The target was an HTH marR-type domain-containing protein.

Target sequence: MRRRMLAQLEPWGITPHHARALRCIGETDRARLRDVADRLRIAARSATEVVDALQEKGLVTREPDPLDRRATLVSPTEDGRRLVEAIDAARAERNAEFFGALTAQDRATLHRILGSLPVE

Starting antibody Fv, with VH and VL each numbered sequentially: VH: QVQLVQSGAEVKKPGASVKVSCKAFGYTFTKSPIHWVRQAPGQGLEWVGWIDPENGYTRYAQKFQGRVTMTRDTSISTAYMELSRLRSDDTAVYYCARQNYGLSGALDSWGQGTMVTVSS VL: DIQMTQSPSSVSASVGDRVTIACQASQYIVHFLNWYQQRPGKAPQLLIYAADSLYSGVPSRFSGSGSGTDFTLTINSLQPEDFATYYCQQSGVLPLTFGGGTKLEIK

In silico complex, binder last:
Amino acid sequence: MRRRMLAQLEPWGITPHHARALRCIGETDRARLRDVADRLRIAARSATEVVDALQEKGLVTREPDPLDRRATLVSPTEDGRRLVEAIDAARAERNAEFFGALTAQDRATLHRILGSLPVE
Amino acid sequence: QVQLVQSGAEVKKPGASVKVSCKAFGYTFTKSPIHWVRQAPGQGLEWVGWIDPENGYTRYAQKFQGRVTMTRDTSISTAYMELSRLRSDDTAVYYCARQNYGLSGALDSWGQGTMVTVSS
Amino acid sequence: DIQMTQSPSSVSASVGDRVTIACQASQYIVHFLNWYQQRPGKAPQLLIYAADSLYSGVPSRFSGSGSGTDFTLTINSLQPEDFATYYCQQSGVLPLTFGGGTKLEIK
């Protein structure tokens, strides 16, 4: 089964990992770069590379932390916020279509099948 | 100033191929995607596909899949679109356009257009 | 694919008039909607990006509004050089899709 790409990301040339970081940044607003790295459970260098990519696409901005000039604060741009909103709207619509196409019996069957699968 | 300059008009017979060029000036060619859009006489605008000049990634509209190839030569800041197995309904003006991420991904600069006429 | 429905398909108006063109997307596109002007025999030119942002060098008589699925281009005080066809275009997903166009004829 072919894994589907998020259609919202393709025009921006960004990956699902970039989108996850963008959402994390949007939830925190003015987060320190190291806090973004910790939340994503990635190395500091990897967080810098992701933020660089997002900034190049105009989706986030950086500014120095006024309380610590060696630290960087990261915030979403308007385009960044609107992209996350678009992704969320597309997910909600797709979920409604998917479950709306199932009968009540099919939904019950799917629930039973999913409940029998290994957790790991 | 940003400018896209396209190759000249082409007259082709059905079954032939055409290759249109688009040379970029006034910006860093690899930093902005190039889109190809066509317009049949008296008709609206139709997206053909795009290329990311940095890595050569392409995506084509479904109706052109298998007949169109988009390439670039970064050493001369030039994008190309080749359309094969031409039909009379491929008669159109073909435009290249630059996508500007700083303007929310809008197509902010267009080439002058290349008329491709397919006739027996 | 996202369908873009543009209305009216044509309009005839006088110099000095106010003209409004509507564009509707088949899916929610937030603000990722652009407007282009195409004069006869010329390439399209960007007028408005991000629904309501005026592109550099475009006269202030042009304005855009809307978000989500419903968008509007307004031309205040129509000028003779505004005779053209106008297209909306969504940039939220690939393939990029355009409205059918609105041909503006000046009386």

Nothing was measured experimentally; all structures and binding effects were computational predictions.

Trial 1 combined VH K31Y with VL G92Y, and following these mutations the complex was predicted to be far less stable. In the starting design, VH K31 in CDR-H1 formed a salt bridge with target E56, while VL G92 in CDR-L3 only grazed target A7, Q8 and P11. The variant could not be placed reliably on the target, so its contacts were unknown. Losing the charge pair or crowding the glycine's space could each have hurt. The starting design remained the incumbent, the best so far.

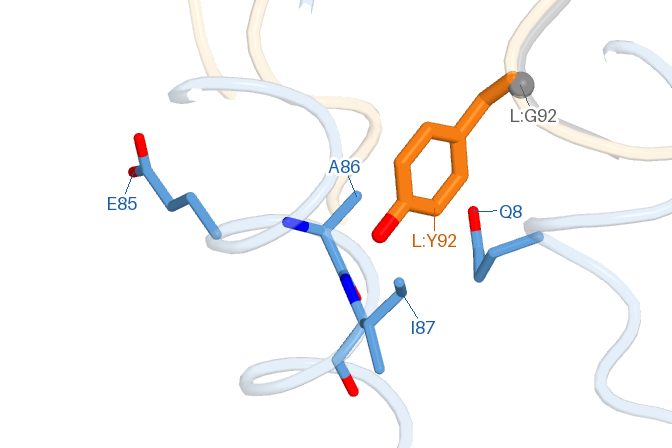
VL G92Y laid onto the earlier design's pose near target Q8, E85, A86 and I87, with the old side chain gray, the new one orange and target residues blue. In every panel, a dashed line is a polar contact in that particular model; the discussion ignores those that don't recur across predictions.

Trial 2 made VH Q99L, and predicted affinity went down. The glutamine in CDR-H3 had hydrogen-bonded to the backbone of target P11, whereas leucine merely brushed that residue. A leucine side chain has no polar group to offer a backbone, which probably accounted for the decline. Glutamine was retained.

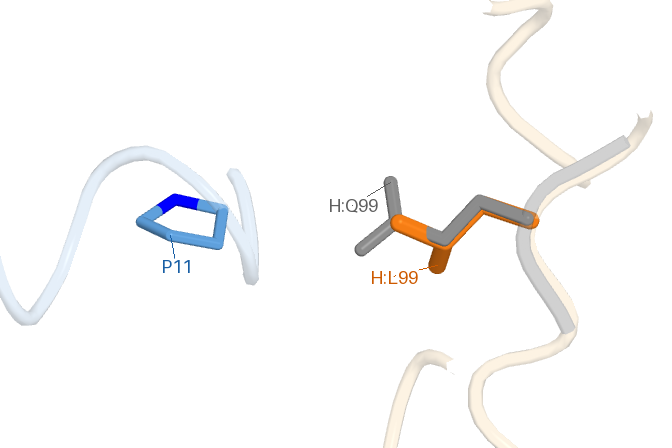
VH Q99L beside target P11.

Trial 3 tested VL G92R, and the prediction, in two words, was far worse. Unlike glycine, arginine made substantial contacts: it lay against target Q8, hydrogen-bonded to it and formed a salt bridge with target E93. Elsewhere, however, VL H31 lost its packing against target E78 and its hydrogen bond to D79, and VL V93 came away from target Q8. The long side chain seemed to gain its contacts at the expense of the surrounding fit, and it was not kept.

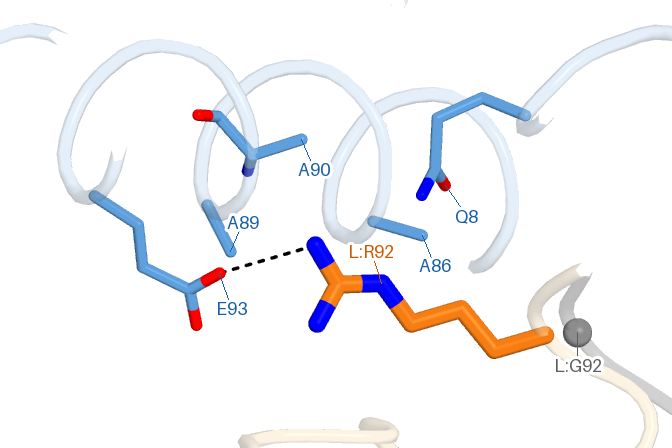
VL G92R with target Q8, A86, A89, A90 and E93.

Trial 4 assessed VL G92F, and the computed verdict was detrimental. The ring settled against target Q8 and A86, but CDR-L1 paid for it. VL Y28 lost its hydrogen bond to target E85 and its contact with A89, and VL V30 no longer rested on target E85. Since an uncharged residue also did harm here, bulk was the likelier common problem. The incumbent stood.

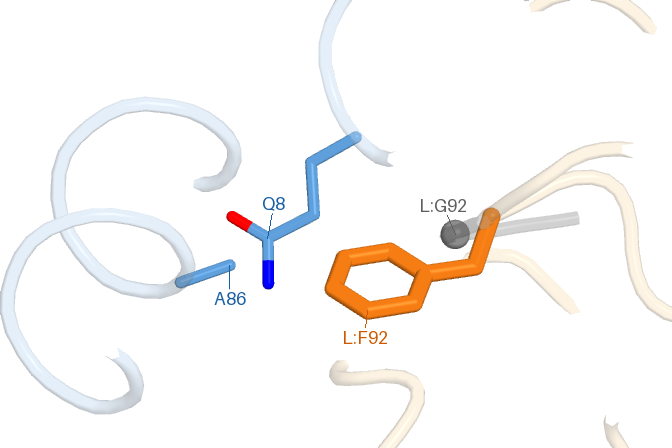
VL G92F with target Q8 and A86.

Trial 5 paired VH K31H with VL G92Y, which, judged against the incumbent, gave greatly diminished predicted binding. No dependable binding arrangement emerged. Histidine is shorter than lysine and mostly uncharged, so it would be a poor substitute in the salt bridge to target E56. The tyrosine fitted the pattern of large residues faring badly at VL 92, but the two effects could not be separated. Neither mutation was carried forward.

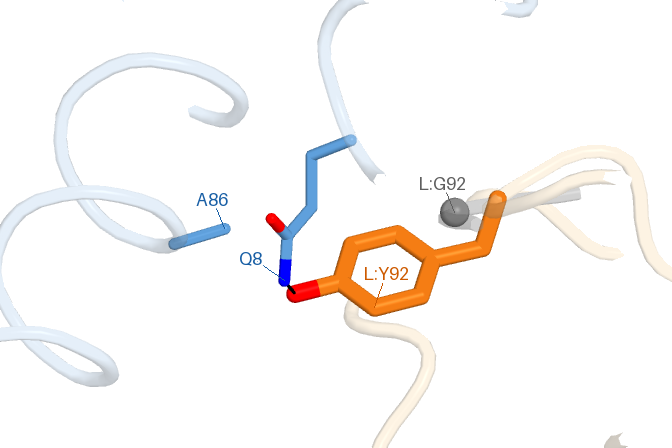
VL G92Y with target Q8 and A86.

In trial 6, the effect of VL S91M on modelled binding was favorable. Serine at this CDR-L3 position had scarcely reached target P11, while methionine packed against both P11 and W12. VL F32 also gained contact with target D79, although VH Y57 lost its hydrogen bond to target E10. A flexible, nonpolar side chain suits proline and tryptophan rings, and covering them plausibly outweighed that loss. This variant became the incumbent.

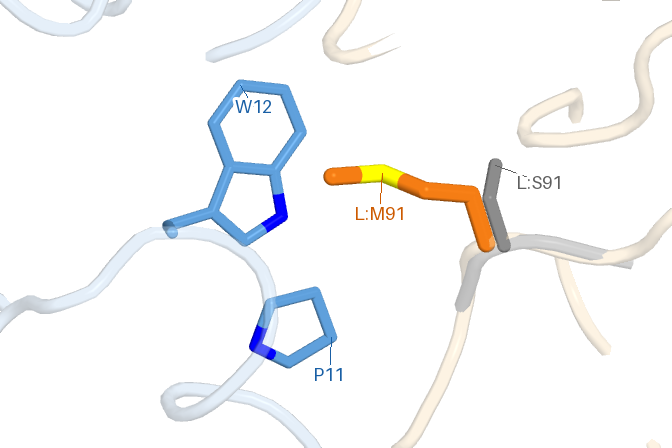
VL S91M with target P11 and W12.

Trial 7 introduced VH Y101Q, after which the modelled complex was far less stable. The CDR-H3 tyrosine had hydrogen-bonded to the backbone of target P11 and W12 and lain against target W12 and K57. With glutamine, the antibody's position became uncertain. Glutamine can form hydrogen bonds but lacks a broad, flat face, which suggested that the ring's packing and reach mattered. Tyrosine stayed.

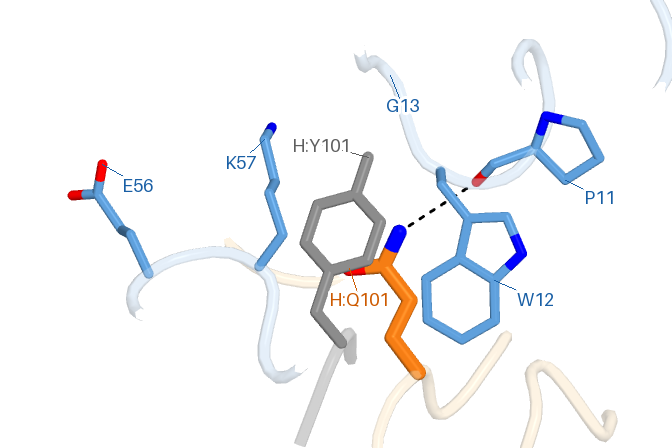
VH Y101Q with target P11, W12, G13, E56 and K57.

Trial 8 made VH G105L, and predicted affinity stayed about level. Glycine in CDR-H3 had only skimmed target W12, whereas leucine packed against P11 and W12. Hydrogen bonds appeared from VH Y57 to target E10, from VH Y101 to target K57 and from the VH S104 backbone to target D79. In exchange, VH Y101 lost its bond to the target W12 backbone, VL F32 left target D79, and VL M91 left target P11. Gains and losses apparently cancelled, and the incumbent kept its glycine.

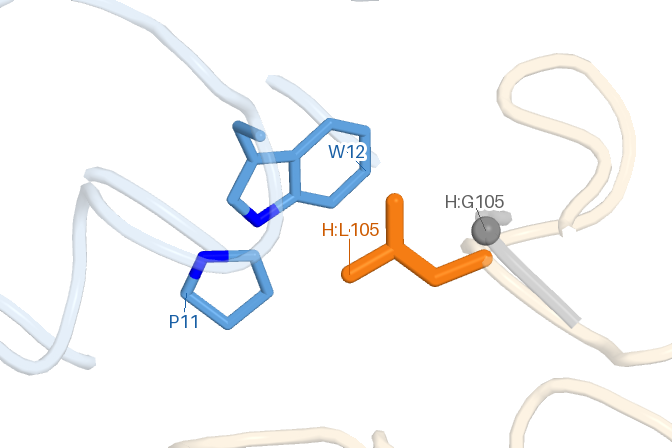
VH G105L with target P11 and W12.

Trial 9 tested VL L94R, and the short summary of its predicted binding was much worse. The CDR-L3 leucine had rested against target E10 and P11, and the arginine variant yielded no trustworthy structure of the complex. A nearby glutamate can make arginine look attractive, but target E10 already had a salt-bridge partner in VH R59. This position more likely needed nonpolar packing, and leucine was retained.

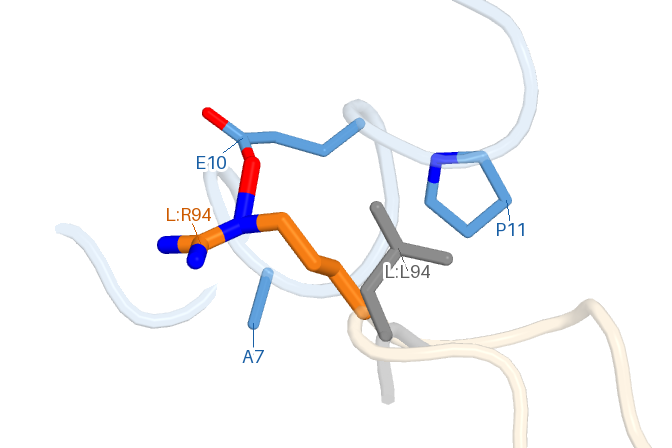
VL L94R with target A7, E10 and P11.

Trial 10 assessed VH S104F, and the computed verdict was strongly detrimental. Serine in CDR-H3 had hydrogen-bonded to target D79. Phenylalanine removed the hydroxyl and put a large hydrophobic ring where a small polar group had met a carboxylate. Either change might have been responsible, but without a reliable placement the contacts could not say. The incumbent was unchanged.

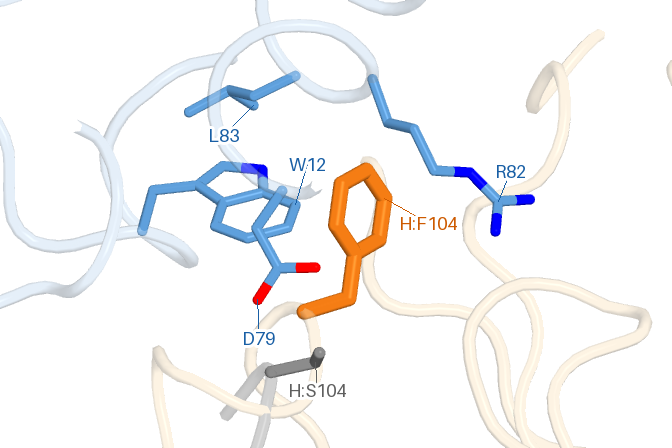
VH S104F with target W12, D79, R82 and L83.

Trial 11 introduced VH G102F, which, compared with the incumbent, improved predicted binding. This CDR-H3 glycine had made no consistent contact with the target. Phenylalanine reached target E56 and G58, and the only loss was the contact between VL F32 and target D79. A ring can lie over a glycine's exposed backbone and a glutamate's methylene groups, so it probably covered unused surface with little disturbance. The mutation joined VL S91M in the new incumbent.

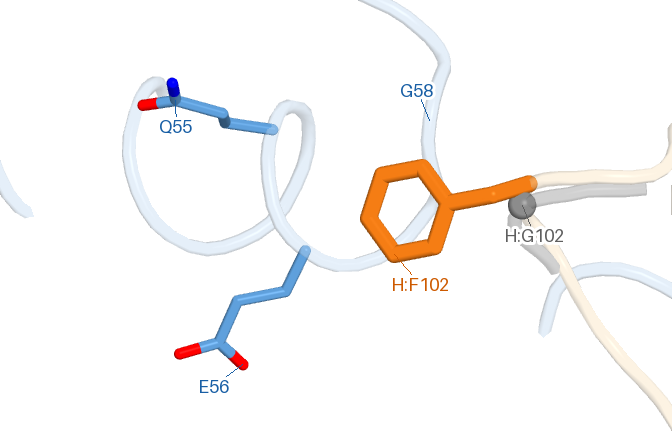
VH G102F with target Q55, E56 and G58.

In trial 12, the joint effect of VL H31A and VL L96A on computed binding was favorable. Histidine in CDR-L1 had hydrogen-bonded to target D79 and packed against R82, and alanine kept only the R82 contact. VL 96 in CDR-L3 had no lasting contact with the target as either leucine or alanine. Elsewhere, VH R59 gained packing against target E10 and the VH S104 backbone bonded to target D79, while VL M91 lost contact with target P11. Smaller side chains may have let the loops settle differently, though neither mutation could be credited alone. Both were carried forward.

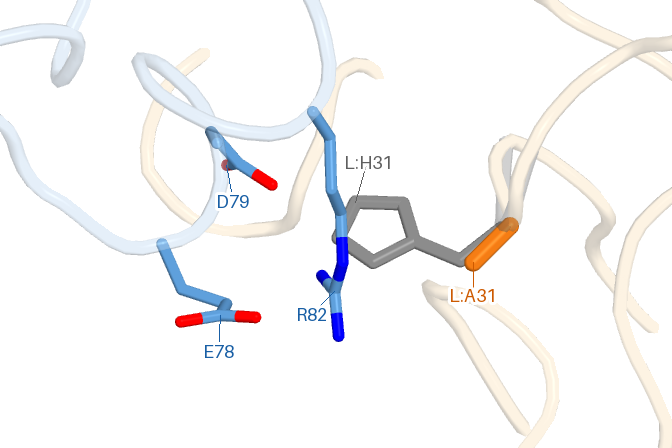
VL H31A with target E78, D79 and R82.

Trial 13 made VL L94D, and following it the complex was predicted to be much less stable. Leucine had still been packed against target E10 and P11, and the aspartate variant had no well-defined placement. Repulsion from target E10 may have contributed, but arginine had also fared badly here, so loss of nonpolar packing was the inference that fitted both charges. The incumbent stood.

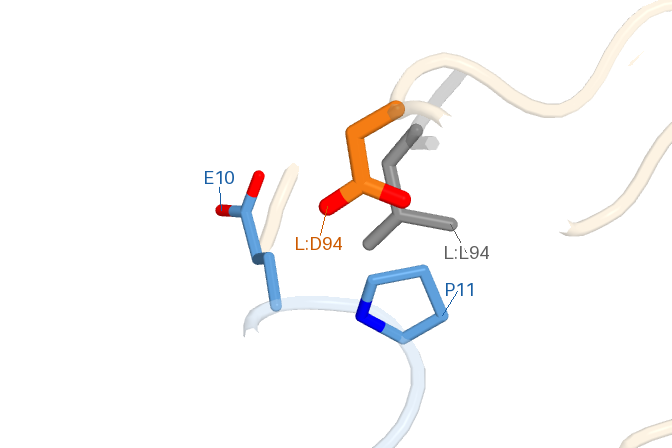
VL L94D laid onto the earlier design's pose near target E10 and P11.

Trial 14 combined VH Y101E with VL V93M, and predicted affinity fell sharply. The tyrosine had packed against target W12 and K57, and the CDR-L3 valine against target A7 and Q8. The modelled complex was too uncertain to show what replaced those contacts. Losing the ring was a plausible cause, given trial 7, but the methionine was never tested alone. Neither mutation was kept.

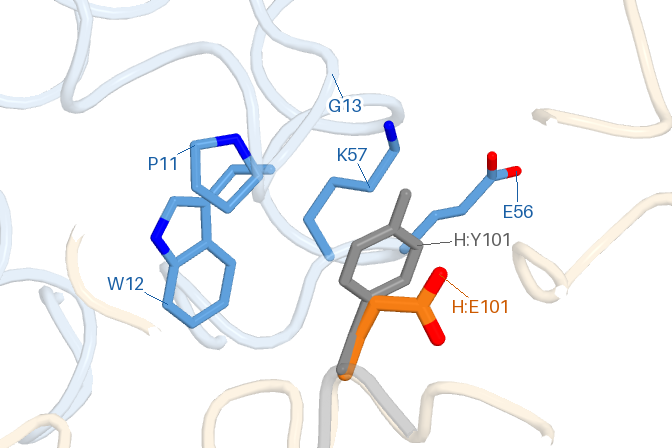
VH Y101E laid onto the earlier design's pose near target P11, W12, G13, E56 and K57.

The best design overall was the variant from trial 12, carrying VH G102F with VL H31A, S91M and L96A. It ranked far above the start in predicted binding, and its interface was modelled with confidence.

Final sequence: VH: QVQLVQSGAEVKKPGASVKVSCKAFGYTFTKSPIHWVRQAPGQGLEWVGWIDPENGYTRYAQKFQGRVTMTRDTSISTAYMELSRLRSDDTAVYYCARQNYFLSGALDSWGQGTMVTVSS VL: DIQMTQSPSSVSASVGDRVTIACQASQYIVAFLNWYQQRPGKAPQLLIYAADSLYSGVPSRFSGSGSGTDFTLTINSLQPEDFATYYCQQMGVLPATFGGGTKLEIK

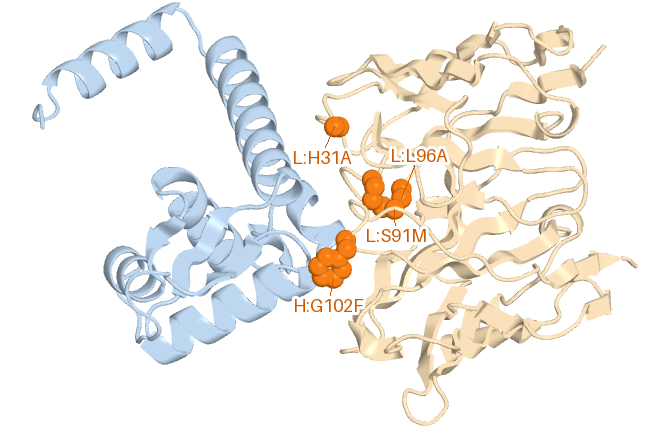
The whole final complex, with the target pale blue, the binder pale orange and the side chains that differ from the start shown as orange spheres.

Taken together, the predictions favored nonpolar and aromatic packing around target P11 and W12, extending to target E56, K57 and G58. That meant tyrosine at VH 101, phenylalanine at VH 102 and leucine at VL 94. Methionine at VL 91 helped when introduced, although it was not among the final design's main contacts. Along the target helix from R82 to A89, VL Y28, V30 and F32 supplied further packing but were never varied, and alanine sufficed at VL 31 when paired with alanine at VL 96.

The favored polar residues were glutamine at VH 99 for the target P11 backbone and a small serine at VH 104 for target D79. VH K31 paired with target E56, and VH Y57 and R59 with target E10, though none of these three was tested in isolation. The predictions argued against bulk at VL 92, either charge at VL 94, removing the ring at VH 101, and hydrophobic replacements at VH 99 or 104. Added contacts tended to help only when they left most of the existing interface in place.